The target is a bacterial lipoyl-binding domain-containing protein: MPEEIKAHITGVVFQITAQPGDAVKAGDPVIVLESMKMEIPVEAPRAGSVREIRVQAGQTVQEGDTVAVLD

The starting antibody Fv, with heavy chain (HC) and light chain (LC) each numbered sequentially: VH: QVQLVQSGAEVKKPGASVKLSCKASGFNFRFSIMSWVRQAPGQGLEWMGEIDPKYDETNYAQKFQGRVTITADTSTSTAYMELSSLRSEDTAVYYCARSSNVVRFRGSGFRMTVMSSWGQGTLVTVSS VL: DIQMTQSPSSLSASVGDKVTITCHASQGVDKAVAWYQQKPGKAPKPLIYAMFILMSGVPSRFSGGGSGADYTLTISSLQPEDFATYYCQQHYTDSYTFGQGTKVEIK

Predicted structure:
């Protein structure tokens, strides 16, 4: 079942740490957001394969925006 | 799923040592900080120390420096805590915890974590 | 070690009340503060990290704030399941330090 991975805070995409096709485990970072001079990972909620990344470095996201999809 | 399964309850006499284990699964053990926290009956939480299994690096709370040894075995995904020279005031529930949600401060290099997953706890009773 | 002092040590409140718990660090900790909830006989559960970020599944009635050495946990409208002991915790240095806890009881 595909699962949307959502930003848990508003921030700017600092880094994309996973790519489509990557295998991840729960807790692995998928992207890193920047807020208030902190680098805050958005983590995979479960094991799976990254289907897509929906954001680019430098992009502003709001809390709740989908940043990636996990198969 | 993330799981931390701790060894069973222990009864010890003053002056003895205890070594507790914490078997981890569901995450990459080598790349996760593991902490030990204790709680005496009716008291608050007390952080004892941590290990970074990747580098075999430990940090201990000042109170326990010299009495506590935390180790990790990456081949079995198991963390250990040994506390020596036990006293009655060491009677407590001992928890292991996995630290995650690493946040880095830009420019400083400081990192912070949160103890996101906790074991079930192990009661250690020290009595004569 | 950095000392963390919570206020109050205990409080009584009714369902629906706004509850605020404060935590004072012996030095500035630059938002490196987490909050935990613990119910009797259970391991602690993390609520908030990095001063303001809610852990997954934590209701939005919980919020965190503060800066420097002074931090708060707020429950905007207390629910029956929120009666517990709450701990702040810093991780600004190589060690963690918990506050002494705040017990929230039903009035």
């Amino acid at each position: 079942m595909p699962e949307e991975i959502k930003a848990h805070i508003t921030g700017v995409v600092f880094q994309i740490t996973a790519q489509p096709g990557d295998a991840v485990k729960a807790g692995d970072p998928v992207i890193v957001l920047e807020s208030m001079k902190m680098e805050i990972p958005v983590e995979a909620p479960r094991a799976g394969s990254v289907r897509e990344i929906r954001v680019q470095a430098g992009q502003t996201v709001q809390e709740g925006d989908t940043v990636a999809v996990l198969d | 799923q993330v799981q931390l399964v701790q060894s069973g309850a222990e009864v010890k006499k003053p002056g003895a040592s205890v070594k507790l284990s914490c078997k981890a699964s569901g995450f990459n053990f080598r790349f996760s900080i593991m902490s030990w926290v204790r709680q005496a009956p009716g008291q608050g939480l007390e952080w004892m120390g941590e290990i970074d299994p990747k580098y075999d690096e430990t940090n201990y709370a000042q109170k326990f420096q010299g009495r506590v040894t935390i180790t990790a075995d990456t081949s079995t995904s198991t963390a250990y805590m040994e506390l020596s020279s036990l006293r009655s005031e060491d009677t407590a529930v001992y928890y292991c915890a996995r630290s995650s949600n690493v946040v880095r401060f830009r420019g400083s290099g400081f990192r912070m974590t949160v103890m996101s997953s906790w074991g079930q706890g192990t009661l250690v009773t020290v009595s004569s | 070690d950095i000392q963390m002092t919570q206020s109050p040590s205990s409080l009584s409140a009714s369902v629906g009340d706004k509850v605020t718990i404060t935590c004072h660090a012996s030095q500035g900790v630059d938002k490196a503060v987490a909050w935990y909830q613990q119910k009797p006989g259970k391991a602690p559960k993390p609520l908030i990290y990095a001063m303001f970020i809610l852990m997954s599944g934590v209701p939005s009635r919980f919020s965190g704030g503060g800066s420097g050495a002074d931090y708060t946990l707020t429950i905007s409208s207390l629910q029956p399941e929120d009666f517990a002991t709450y701990y702040c915790q810093q991780h600004y240095t190589d060690s963690y330090t918990f506050g002494q806890g705040t017990k929230v009881e039903i009035k």

All structures and binding changes described here are a computer model's predictions, not measurements.

## Mutant 1: HC position 107

HC glycine 107, which had no steady target contact in CDR-H3, was mutated to aspartate. The calculation favored this mutant, and it became the incumbent. Asp107 formed a salt bridge with target Lys37, a pairing of opposite charges that probably explained the gain.

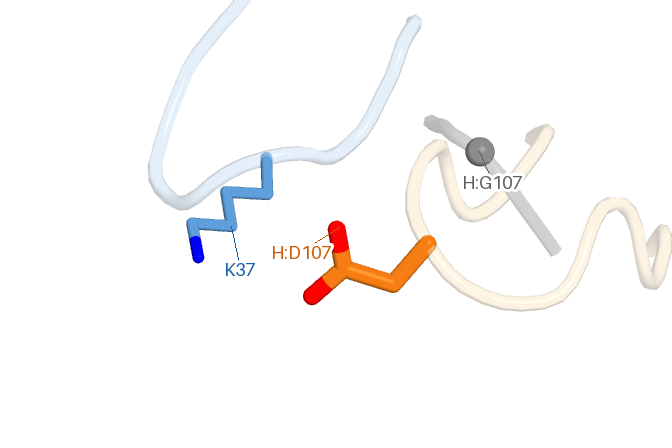
HC glycine 107 to aspartate near Lys37, with the old side chain gray, the new one orange and the target blue. The close-ups each come from a single predicted structure, whose polar contacts are dashed; some don't hold up in repeat predictions, and the text doesn't count them.

## Mutant 2: LC position 52

In CDR-L2, LC phenylalanine 52 lay against target Ile9, Met36 and Met38. Mutating it to valine made little difference to the calculation, and the incumbent stayed. Val52 reached only Met36, and HC Val103 lost touch with target Ile40, so these lost contacts apparently counted for little.

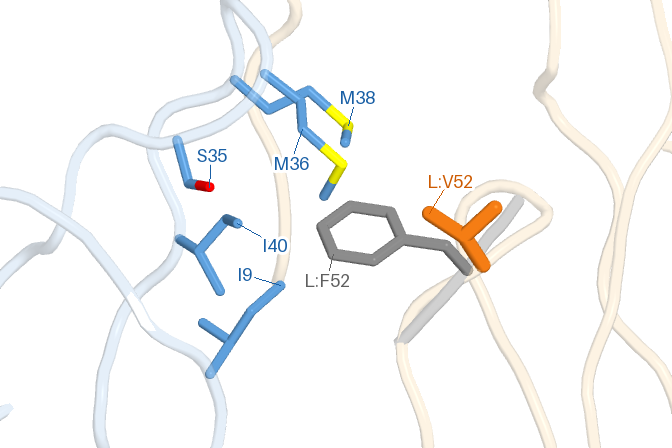
LC phenylalanine 52 to valine, with target Ile9, Met36, Met38 and Ile40.

## Mutant 3: HC positions 103 and 106

HC valine 103 was mutated to alanine and HC arginine 106 to tryptophan. The valine had rested on target Met38 and Ile40. The arginine had contacted target Glu34, Lys37 and Glu39, salt-bridging the glutamates and hydrogen-bonding to Lys37 backbone to backbone.

The pair was strongly disfavored and was dropped. Ala103 only grazed the target, while Trp106 kept the backbone bond without the salt bridges. The HC Asp107 bridge also disappeared. Lost nonpolar contact and lost charge pairing could each have contributed.

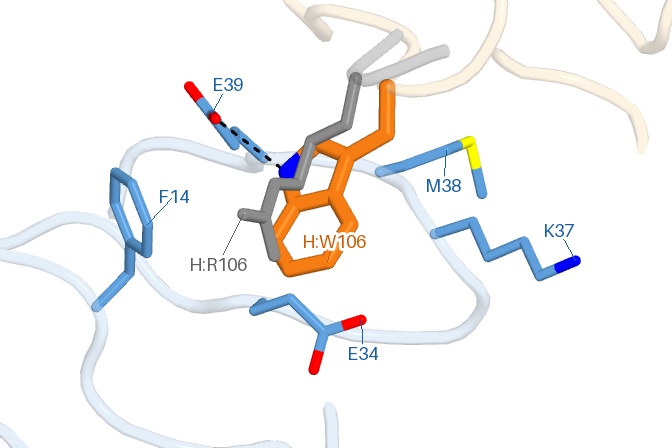
HC arginine 106 to tryptophan, with target Glu34, Lys37 and Glu39.

## Mutant 4: HC positions 105 and 106

HC phenylalanine 105, which leaned on target Met38, was mutated to histidine, and HC arginine 106, partner of the two glutamates, to tyrosine. The calculation went heavily against this mutant, leaving the incumbent in place. His105 made only glancing contact. Tyr106 kept the backbone bond and reached target Phe14, but its neutral ring could not form salt bridges. Either mutation might have caused the decline.

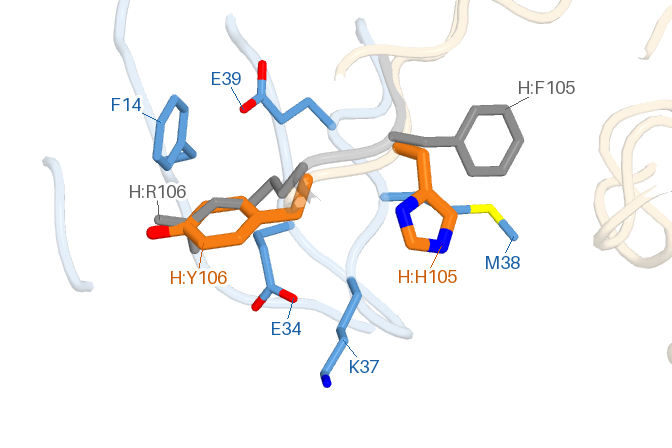
HC phenylalanine 105 to histidine and arginine 106 to tyrosine, with target Phe14, Glu34, Lys37, Met38 and Glu39.

## Mutant 5: HC position 105

HC phenylalanine 105, the neighbor of target Met38, was mutated alone to threonine. This was sharply disfavored and set aside. Thr105 scarcely reached Met38, the HC Asp107 salt bridge vanished, and LC Phe52 lost target Ile9 and Met38. Aromatic rings sit well against methionine, and this one may also have steadied neighboring contacts.

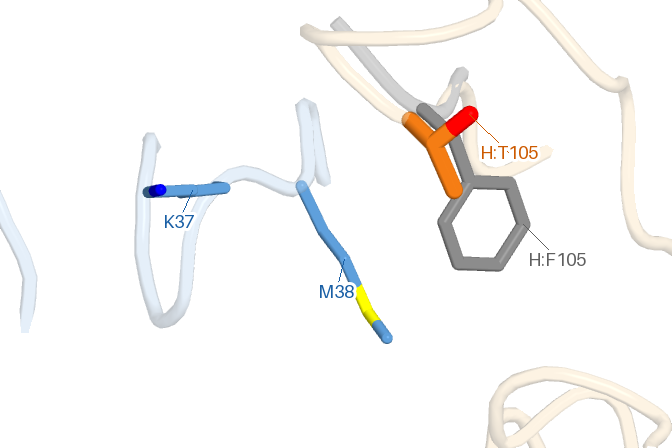
HC phenylalanine 105 to threonine, with target Lys37 and Met38.

## Mutant 6: HC position 107

HC aspartate 107, salt-bridged to target Lys37, was mutated to leucine. The calculation disfavored the exchange, so aspartate remained. Leu107 still lay against the lysine, suggesting that the benefit had come from charge more than from filling space.

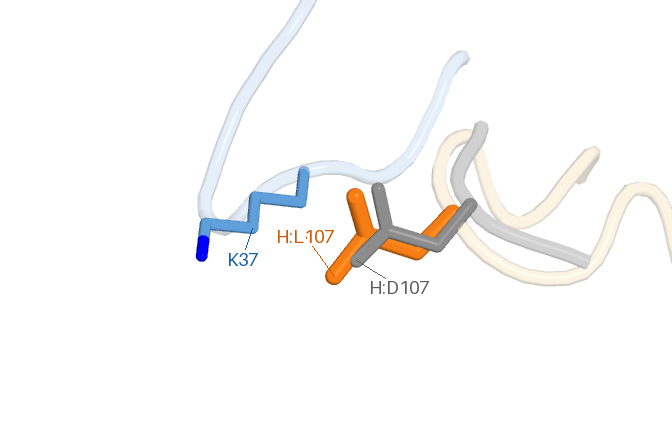
HC aspartate 107 to leucine, with target Lys37.

## Mutant 7: HC position 106

Mutating HC arginine 106 to glycine removed the side chain that engaged target Glu34, Lys37 and Glu39. The mutant was strongly disfavored and discarded, and the model could not place it reliably on the target. As with tryptophan and tyrosine, the positive charge was missing, and glycine may also have loosened the loop.

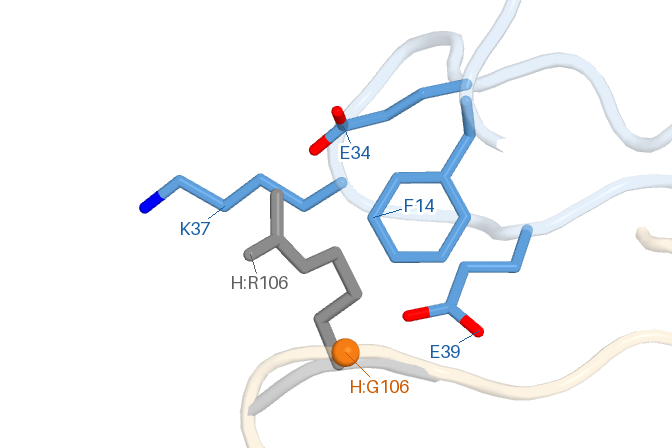
HC arginine 106 to glycine, with target Phe14, Glu34, Lys37 and Glu39.

## Mutant 8: HC position 102

HC valine 102, which only brushed target Glu39, Pro41 and Glu43, was mutated to proline. Favored by the calculation, this mutant replaced the incumbent. Pro102 itself remained peripheral, but HC Asn101 gained contact with target Pro41 and a hydrogen bond to the backbone of target Gly27, while LC Phe52 lost target Ile9. The benefit was probably indirect, perhaps a small adjustment of the loop once valine was gone.

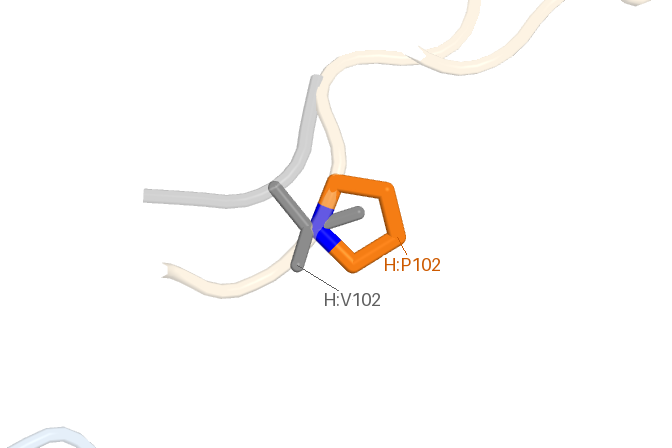
Close-up of HC valine 102 to proline.

## Mutant 9: HC position 104

HC arginine 104 held target Glu39 through a salt bridge and a backbone-to-backbone hydrogen bond. Its mutation to aspartate was disfavored by a wide margin and was not kept. No dependable bound structure emerged, though repulsion between the new carboxylate and Glu39 was a plausible cause.

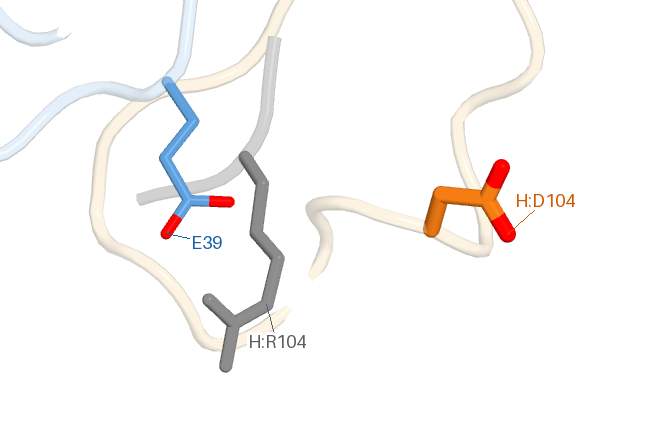
HC arginine 104 to aspartate near target Glu39, with the mutant laid onto the incumbent's pose.

## Mutant 10: HC position 101 and LC position 96

HC asparagine 101 was mutated to proline and LC tyrosine 96 to isoleucine. The asparagine had touched target Pro41 and hydrogen-bonded to target Gly27 and Glu43; the tyrosine, in CDR-L3, had no lasting target contact.

The calculation favored the pair, and both were carried forward. Pro101 sat against Pro41 and Glu43 without the hydrogen bonds, Ile96 made no steady contact, and LC Lys31 lost target Met38. Proline's compact, rigid ring might have suited this surface, but the mutant could not separate the two effects.

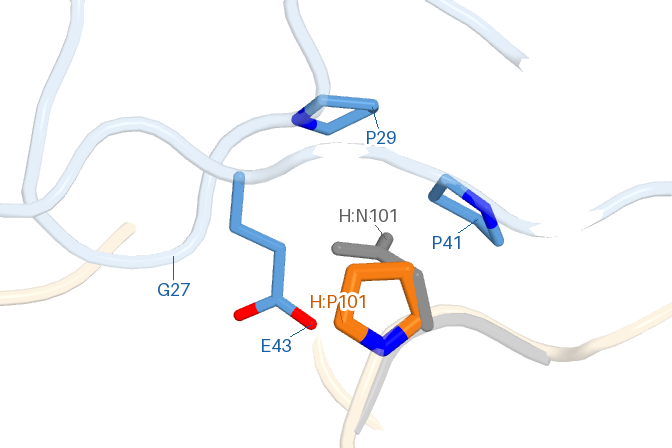
HC asparagine 101 to proline, with target Gly27, Pro29, Pro41 and Glu43.

## Mutant 11: HC positions 104, 110 and 111

HC arginine 104, the partner of target Glu39, was mutated to tyrosine. HC phenylalanine 110 went to lysine and HC arginine 111 to threonine; neither had consistently touched the target.

This combination was favored and became the incumbent. Tyr104 lay along Glu39 and preserved the backbone bond, positions 110 and 111 still lacked steady contacts, and LC Lys31 regained target Met38. No single mutation could be credited, but the salt bridge at 104 was evidently dispensable here.

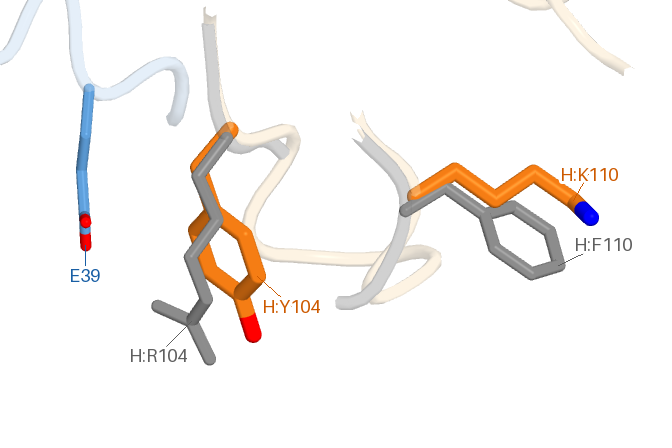
HC arginine 104 to tyrosine and phenylalanine 110 to lysine, with target Glu39.

## Mutant 12: HC positions 26, 28 and 103

In CDR-H1, HC glycine 26 was mutated to isoleucine and HC asparagine 28 to arginine; in CDR-H3, valine 103 became leucine. The glycine had skimmed target Lys25 and Ala26, the asparagine had touched Lys25 and hydrogen-bonded to target Asp28, and the valine had covered target Met38 and Ile40.

The calculation strongly disfavored the set, and none was retained. Yet Arg28 salt-bridged Asp28 and bonded to the backbone of target Ala23, Leu103 kept valine's partners, and Ile26 remained marginal. Only LC Lys31's contact with Met38 was lost elsewhere, so the contacts did not explain so large a decline.

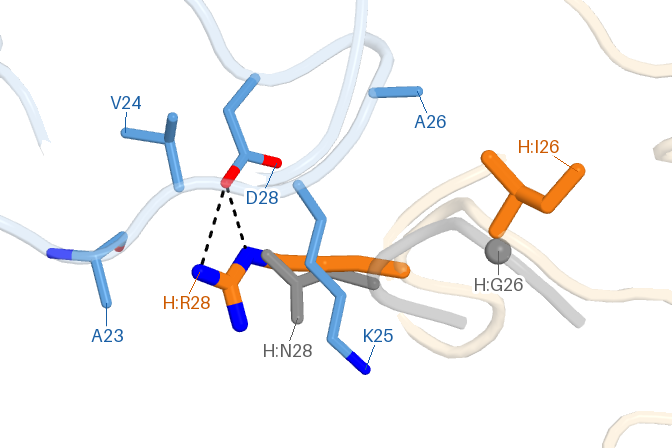
HC glycine 26 to isoleucine and asparagine 28 to arginine, with target Ala23, Lys25, Ala26 and Asp28.

## Mutant 13: HC position 55

HC tyrosine 55, a CDR-H2 residue without a stable target contact, was mutated to arginine. The calculation was essentially indifferent, and the incumbent stood. Arg55 found no steady partner either, which probably explained the result.

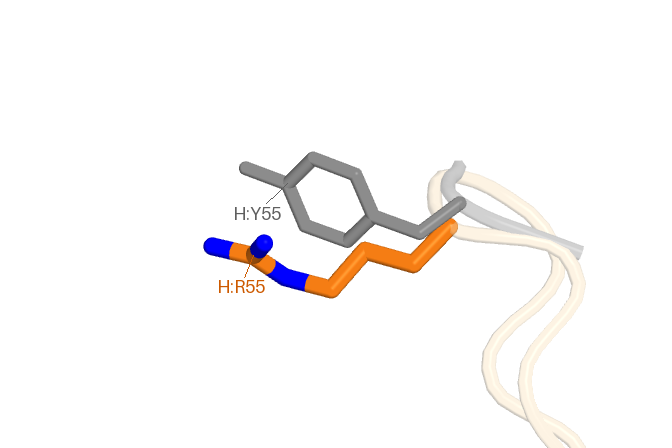
Close-up of HC tyrosine 55 to arginine.

## Mutant 14: HC position 102

HC proline 102, lightly touching target Glu39 and Pro41, was mutated to serine. Neither favored nor disfavored, the mutant was not adopted. Ser102 was equally peripheral, while HC Ser100 gained a hydrogen bond to target Glu43. Proline's rigidity was apparently not essential here.

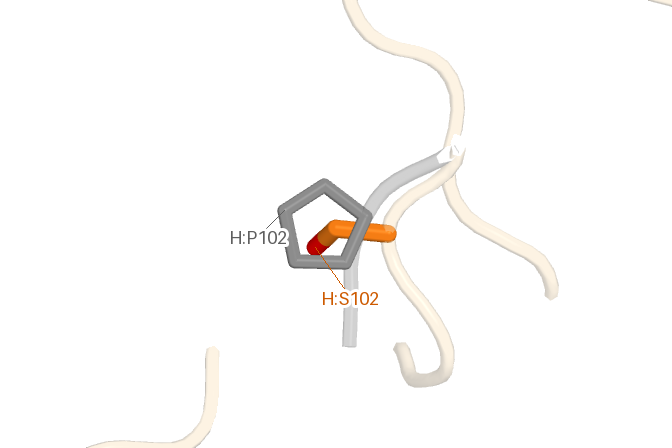
Close-up of HC proline 102 to serine.

## Mutant 15: HC position 101

HC proline 101, seated against target Pro41 and Glu43, was mutated back to asparagine. The reversion was disfavored, and proline stayed. Asn101 only grazed Glu43, without recovering its earlier hydrogen bonds, and HC Asn28 lost its bond to target Asp28. This isolated a benefit of Pro101 in the incumbent, probably from its fit and backbone restraint.

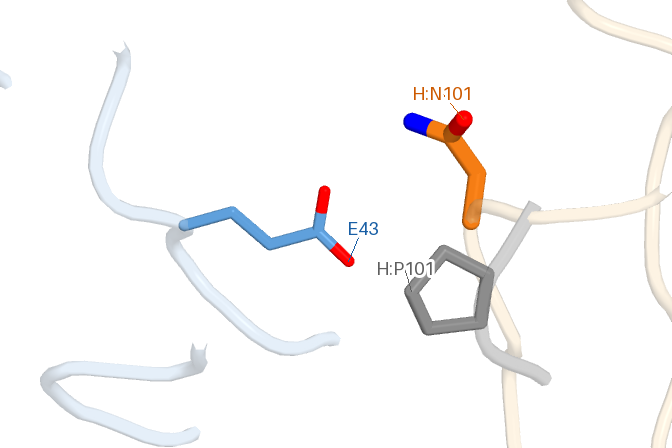
HC proline 101 to asparagine near target Glu43, with the incumbent laid onto the mutant's pose.

## What the target wants

Mutant 11 was the best overall, strongly favored over the start and with a confidently predicted interface. It carried HC Pro101, Pro102, Tyr104, Asp107, Lys110 and Thr111, and LC Ile96.

Its sequence: VH: QVQLVQSGAEVKKPGASVKLSCKASGFNFRFSIMSWVRQAPGQGLEWMGEIDPKYDETNYAQKFQGRVTITADTSTSTAYMELSSLRSEDTAVYYCARSSPPVYFRDSGKTMTVMSSWGQGTLVTVSS VL: DIQMTQSPSSLSASVGDKVTITCHASQGVDKAVAWYQQKPGKAPKPLIYAMFILMSGVPSRFSGGGSGADYTLTISSLQPEDFATYYCQQHYTDSITFGQGTKVEIK

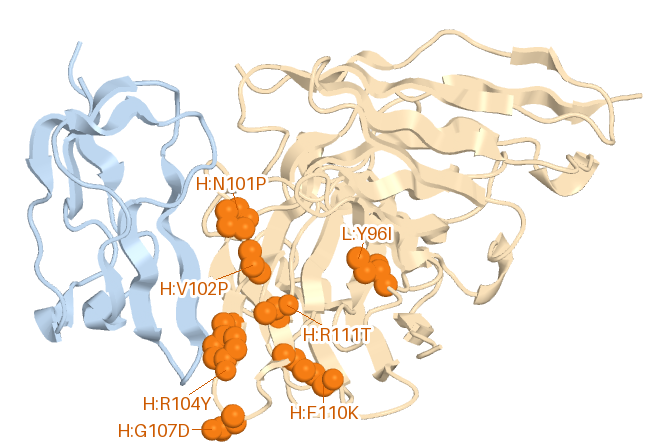
The final complex, with the target pale blue, the binder pale orange and the side chains that differ from the start as orange spheres.

The predictions favored an interface carried by CDR-H3, with the backbones of HC 104 and 106 bonded to target Glu39 and Lys37. They preferred arginine at HC 106 for target Glu34 and Glu39, aspartate at HC 107 for Lys37, phenylalanine at HC 105 for Met38, and proline at HC 101 against Pro41 and Glu43. HC Val103 covered Met38 and Ile40, although its replacements were never tested alone. Around this core, HC Asn28 bonded to target Asp28, LC Tyr49 bonded to target His8, and LC Lys31, Phe52 and Ile53 lay over the target's nonpolar patch of Ile9, Met36, Met38 and Ile40.

The calculation tolerated tyrosine at HC 104 and substitutions at HC 55, HC 102 and LC 52. It argued against an acid at HC 104, a smaller polar residue at HC 105, and loss of charge at HC 106 or 107.